User: The target is a small ubiquitin-related modifier from Trebouxiophyceae: MEEGGGENQVKREGGGGEAMSIKVKDQNGGEVVFRVKPHTKFEKILNAFCSKKSVDVNQVRFVFEGERVNPTSTPSDLGMEDGDTIDAFLEQIGGC

The starting design is an 83-residue minibinder: SMMTNKIRQVIAMLIREYGVEVKSEEDVPSLQVAFMNKKDEMAEAGGSPDFSVAELERMGNMVDSMSDEELFAMYKEVHAELS

Where do they meet?

Advisor: The site spans a target strand, Val32 to Val36, loop residue Thr40, and a helix face from Glu43 to Lys52. It combines hydrophobic residues with several positive charges. The binder starts out touching it through helix 2 and the preceding loop. All structures here are model-generated, and their effects on binding are computed, not measured.

User: What does V33R do in the binder?

Advisor: It is predicted to destabilize the complex. Binder Val33 rests against target Phe34 and Ile45, whereas the arginine variant has no reliable pose. A long, charged side chain probably suits this hydrophobic patch poorly. The starting design remains the parent, the best so far.

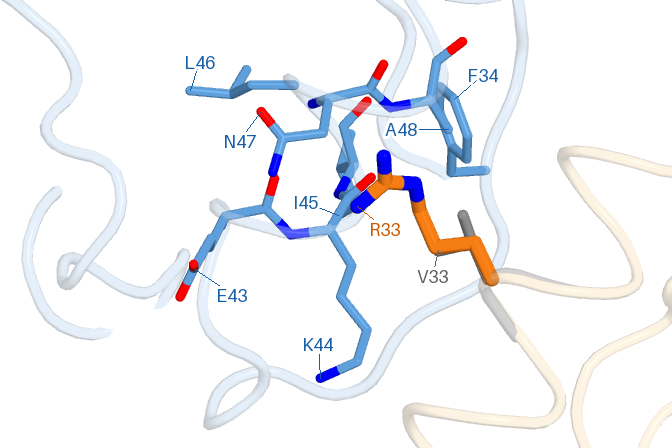
V33R overlaid on the parent's pose, with the old side chain gray, the new one orange, and target residues including Phe34 and Ile45 blue. Only one of the repeated predictions is pictured each time, with dashes for its possible hydrogen bonds; a bond that most other predictions lack is treated as absent in the text.

User: What about E26D, D27T and D40S together?

Advisor: This variant is predicted to diminish binding. In the parent, Glu26 makes a backbone hydrogen bond with target Lys52, Asp40 forms a salt bridge with target Lys44, and Asp27 has no steady partner. Serine cannot keep that bridge, which may matter, but the new pose is uncertain.

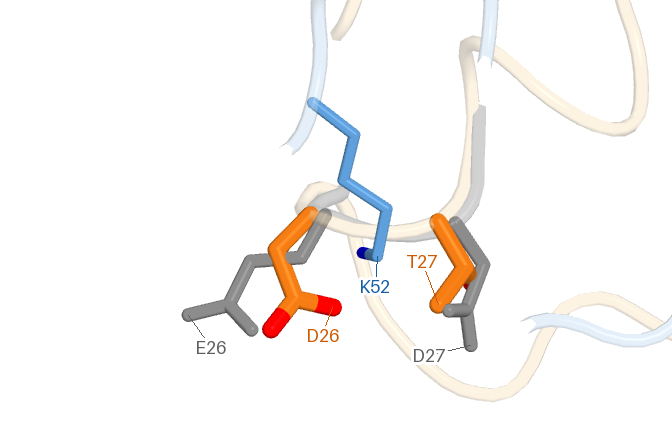
D27T and E26D on the parent's pose, with target Lys52.

User: And P29Q, S30F and E41D?

Advisor: These are predicted to destabilize the complex. Binder Pro29 has no steady contact, Ser30 grazes target Val33 and Phe34, and Glu41 pairs with target Lys37. Phenylalanine might crowd the strand, though there is no dependable pose to check.

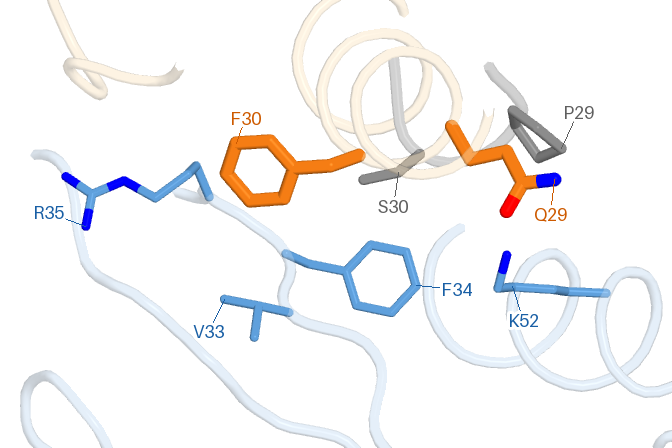
S30F and P29Q on the parent's pose, with target Val33, Phe34, Arg35 and Lys52.

User: How do Y18E, D27Y and V33Y fare?

Advisor: The prediction is diminished binding, with no clear placement. Binder Tyr18 normally lies against target Ala19 and Arg35 through Lys37, with a backbone hydrogen bond to Arg35. Removing its ring could cost packing, while adding one at binder position 33 could overfill the hydrophobic patch.

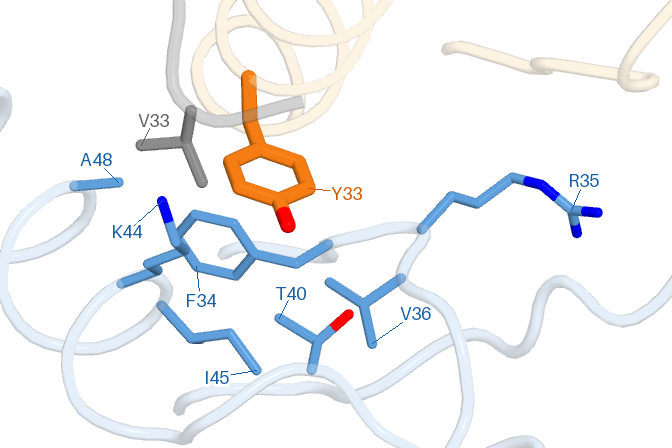
V33Y with target Phe34, Val36, Lys44 and Ile45.

User: What happens with M36L, N37S and E41D?

Advisor: Together they are predicted to stabilize the complex, and this variant becomes the parent. Binder Leu36 leans on target Lys44 as methionine did. Ser37 hydrogen-bonds to target Thr40, where asparagine only packed. Asp41 gives up the salt bridge to target Lys37 and just brushes His39. The new hydrogen bond may help, but no substitution can be credited alone.

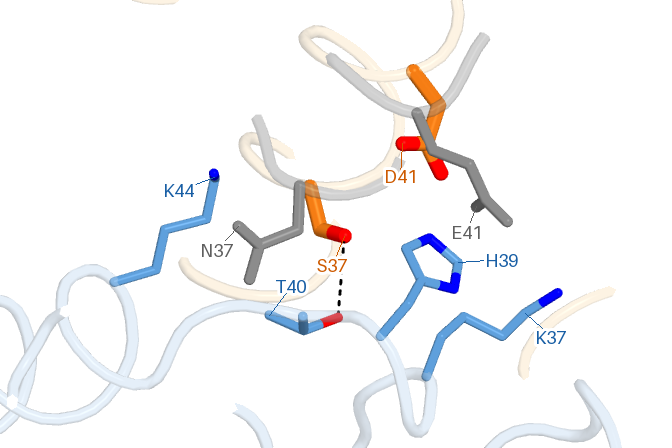
N37S and E41D with target Lys37, His39, Thr40 and Lys44.

User: What about Y18E, V33L and D40Y?

Advisor: They are predicted to diminish binding sharply, leaving no trustworthy pose. The binder loses Tyr18's ring and Asp40's charge, which pairs with target Lys44. Leucine is hydrophobic, but may not fit where valine meets target Phe34, Lys44 and Ile45.

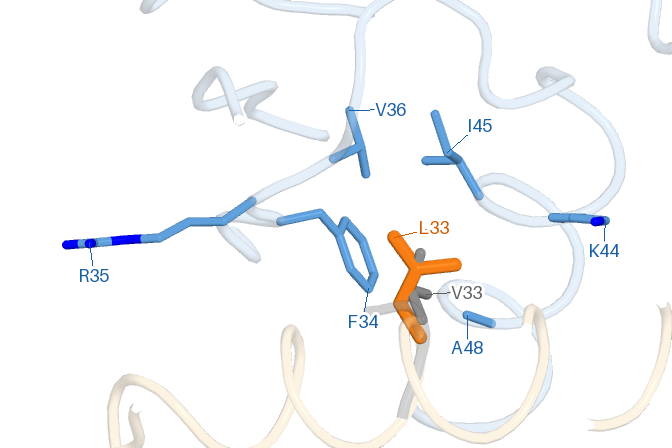
V33L with target Phe34, Lys44 and Ile45.

User: And Y18E with P29A and V33F?

Advisor: A large destabilization is predicted. All three original residues touch the target in this parent, including Pro29 against target Lys52. Excess bulk at binder position 33 is again plausible, but the variant cannot be placed reliably.

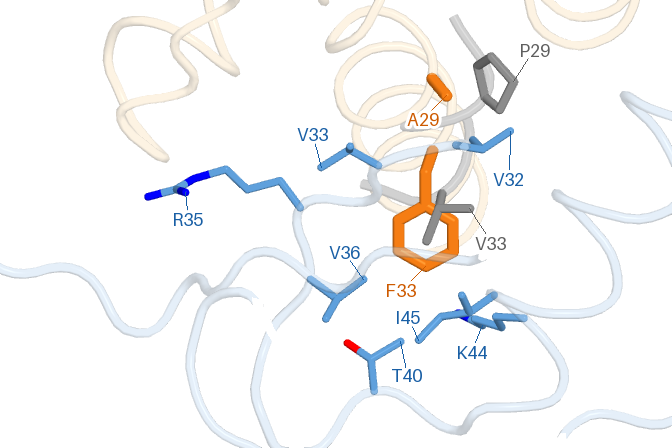
V33F and P29A with target Val32, Val36, Lys44 and Ile45.

User: How about V20M, E26D and D40L?

Advisor: This combination is predicted to diminish binding. Binder Met20 keeps valine's contact with target Arg35, while Asp26 loses a faint touch on target Lys52. Leu40 still lies against target Lys44 but cannot form the salt bridge, a likely contributor.

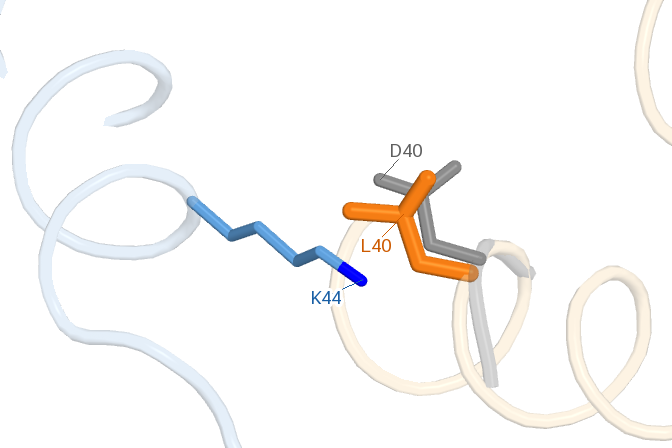
D40L with target Lys44, the parent overlaid on the variant's pose.

User: What does D64L do?

Advisor: It is predicted to boost binding greatly. Asp64, in binder helix 3, has no steady contact, whereas leucine settles against target Asn47 and Ala48 and makes a backbone hydrogen bond with Ser51. A nonpolar side chain probably covers this uncharged surface better than a carboxylate, which is costly to take out of water.

The pose also shifts. Binder Ser30 now meets target Arg35, Gln32 hydrogen-bonds to target Lys52, and Val33 reaches target Val36, while binder Tyr18 loses its contacts. This variant is the new parent.

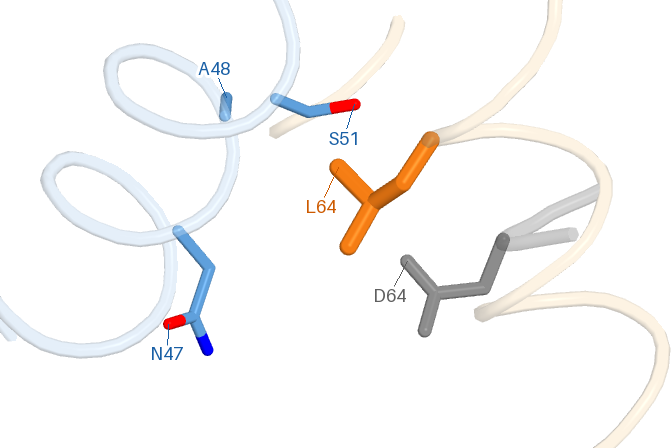
D64L with target Asn47, Ala48 and Ser51.

User: What about P29I with L64F?

Advisor: The pair is predicted to destabilize the complex. Binder Ile29 keeps target Phe34 and Lys52 but trades Val32 for Ala48, and binder Phe64 holds none of leucine's contacts. The pose shifts, bringing binder Tyr18 back while Ser30 and Gln32 lose their hydrogen bonds. Hydrophobicity alone seems insufficient at position 64, although either substitution could drive the shift.

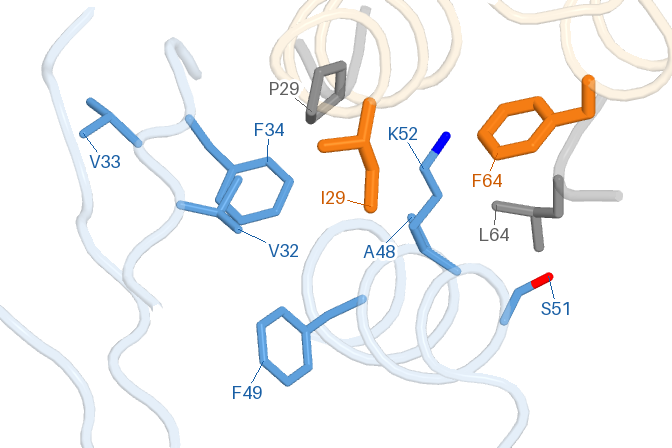
P29I and L64F with target Val32, Phe34, Ala48, Ser51 and Lys52.

User: And A34Q?

Advisor: Binding is predicted to diminish. Binder Ala34 has no steady contact, and glutamine adds a hydrogen bond to the backbone of target Arg35. The contacts do not explain the loss.

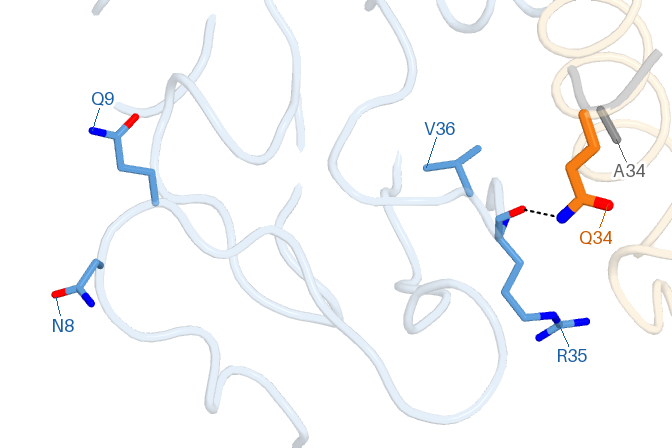
A34Q with target Asn8, Gln9, Arg35 and Val36.

User: How do E17D and D68I fare?

Advisor: They are predicted to destabilize the complex severely. Binder position 17 has no steady partner either way, but Ile68 removes a salt bridge to target Lys52. As the pose shifts, binder Pro29 and Gln32 also lose that lysine, suggesting that Asp68 helps organize several contacts around it.

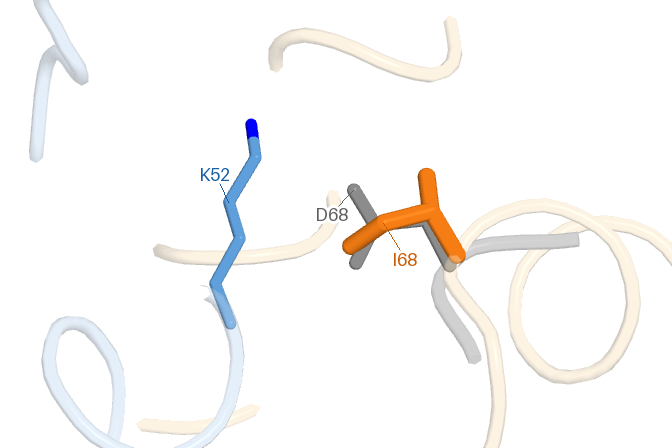
D68I with target Lys52.

User: What does L64V do?

Advisor: This substitution is predicted to diminish binding greatly. Binder Val64 keeps the backbone hydrogen bond with target Ser51 and rests on that residue, but loses Asn47 and Ala48. Valine, one carbon shorter, apparently lacks leucine's reach.

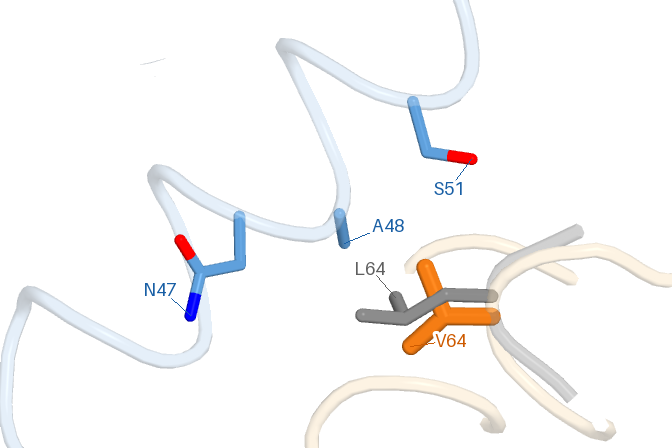
L64V with target Asn47, Ala48 and Ser51.

User: And D41R?

Advisor: It is predicted to destabilize the complex. Binder Asp41 has no steady contact, and arginine only skims target Gly6 and Glu7. Added positive charge may be unwelcome near a lysine-rich site, but the contacts show no clear cause.

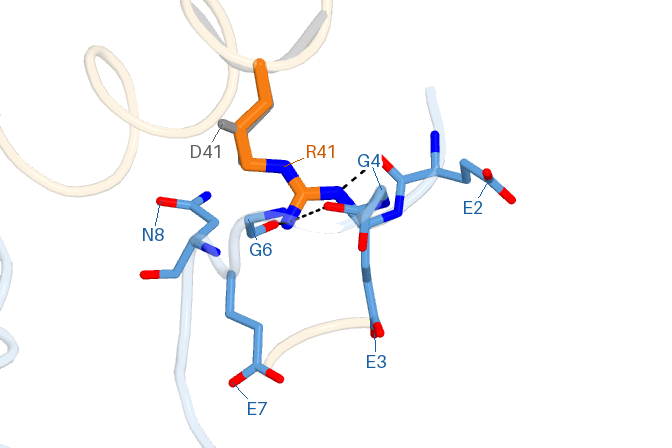
D41R with target Gly6, Glu7 and their neighbors, the parent overlaid on the variant's pose.

User: What about Y18N with G19A?

Advisor: These are predicted to boost binding, and both carry forward into the parent. Neither binder loop position touches the target steadily, before or after, so contacts do not account for the gain. Alanine could stiffen the loop, but that is conjecture.

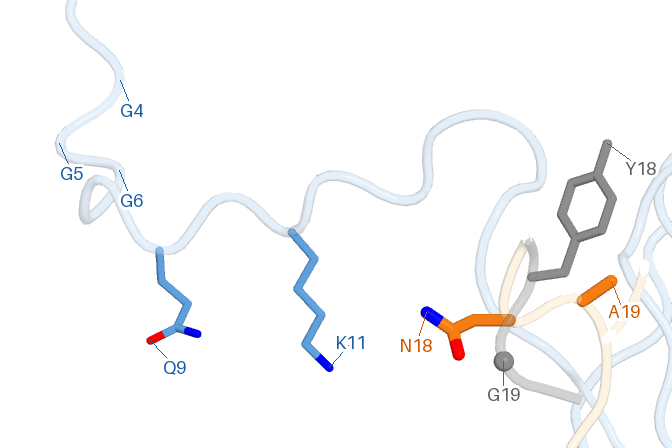
Y18N and G19A with target Gly4 to Gly6, Gln9 and Lys11.

User: How about P29Q, D40N and D68I?

Advisor: The prediction is a strongly destabilized complex with an unresolved pose. In the parent, Pro29 sits against target Val32, Phe34 and Lys52, while Asp40 and Asp68 pair with target Lys44 and Lys52. Neutralizing both acids removes both salt bridges, which probably contributes.

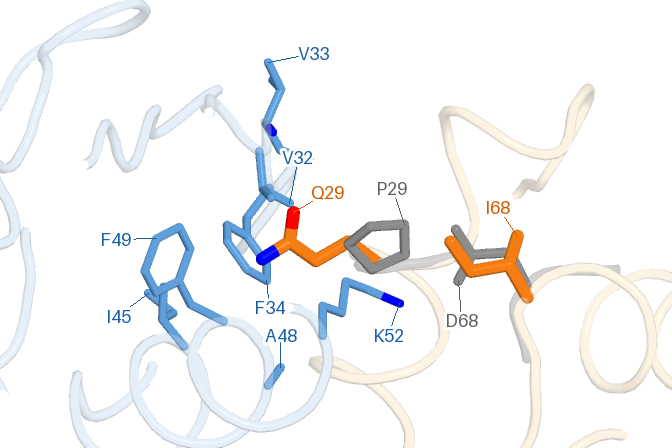
P29Q and D68I on the parent's pose, with target Val32, Phe34 and Lys52.

User: And L36S, S37F and D40E?

Advisor: They are predicted to diminish binding steeply, and no convincing pose emerges. All three parent residues press against target Lys44. Shrinking one, enlarging another and lengthening the acid may spoil that fit despite preserving the charge.

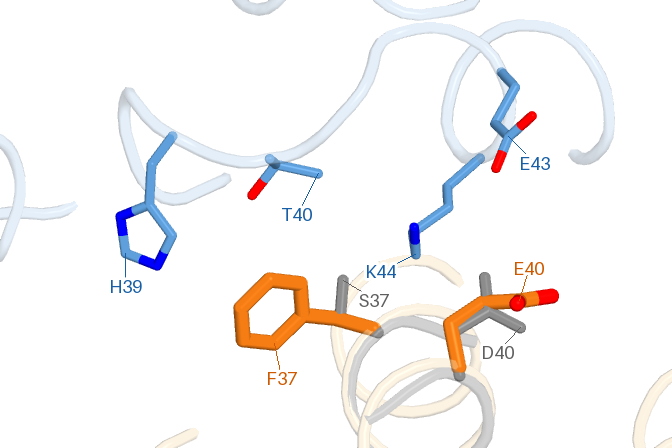
S37F and D40E on the parent's pose, with target His39, Thr40, Glu43 and Lys44.

User: What do E26Q and V33E do?

Advisor: They are predicted to destabilize the complex greatly. Binder Glu26 only grazes the target, but binder Val33 nestles among target Phe34, Val36, Lys44 and Ile45. Burying a charge there is the likelier problem, though the variant's placement is uncertain.

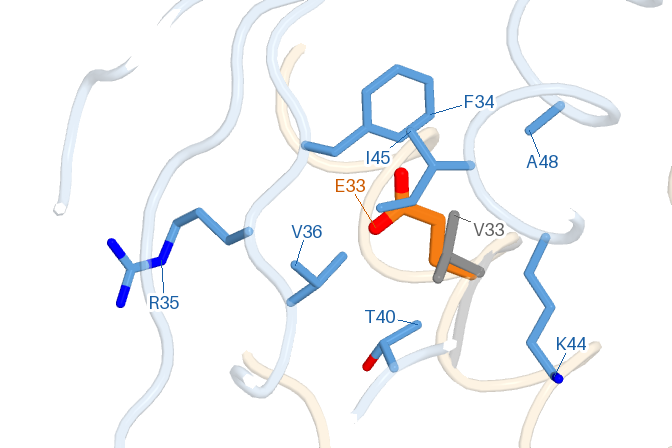
V33E on the parent's pose, with target Phe34, Val36, Lys44 and Ile45.

User: Which design is best overall?

Advisor: The variant carrying Y18N, G19A, M36L, N37S, E41D and D64L has a confidently modelled interface and is predicted to bind far better than the start.

Its sequence is: SMMTNKIRQVIAMLIRENAVEVKSEEDVPSLQVAFLSKKDDMAEAGGSPDFSVAELERMGNMVLSMSDEELFAMYKEVHAELS

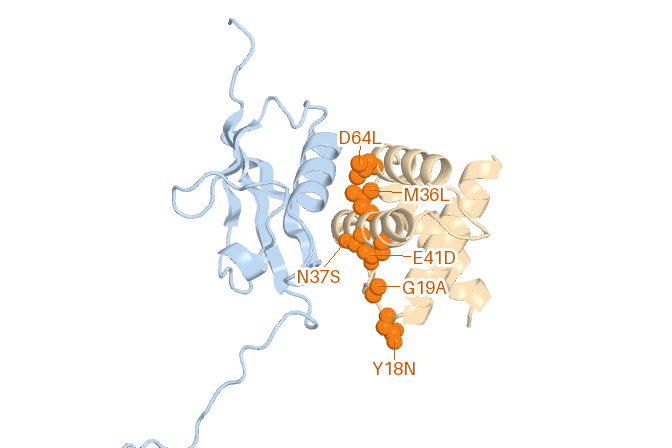
The whole final complex, with the target pale blue, the binder pale orange, and side chains that differ from the start as orange spheres.

User: What does this target want from a binder?

Advisor: The predictions favor two closely sized hydrophobic side chains on the binder: Val33 against target Phe34, Val36 and Ile45, and Leu64 against target Asn47 and Ala48. They also favor surrounding two target lysines with packing and an acid each. Binder Leu36, Ser37 and Asp40 hold Lys44, while binder Pro29, Gln32 and Asp68 hold Lys52. A small polar residue, binder Ser30, hydrogen-bonds to the target strand at Arg35.

They disfavor charge or extra bulk at binder position 33, aspartate, valine or phenylalanine at 64, glutamine at 34, arginine at 41, and replacing Pro29, Asp40 or Asp68. Several of these cautions rest on combined substitutions, so the clearest predicted preferences are valine over arginine at 33 and leucine over aspartate or valine at 64.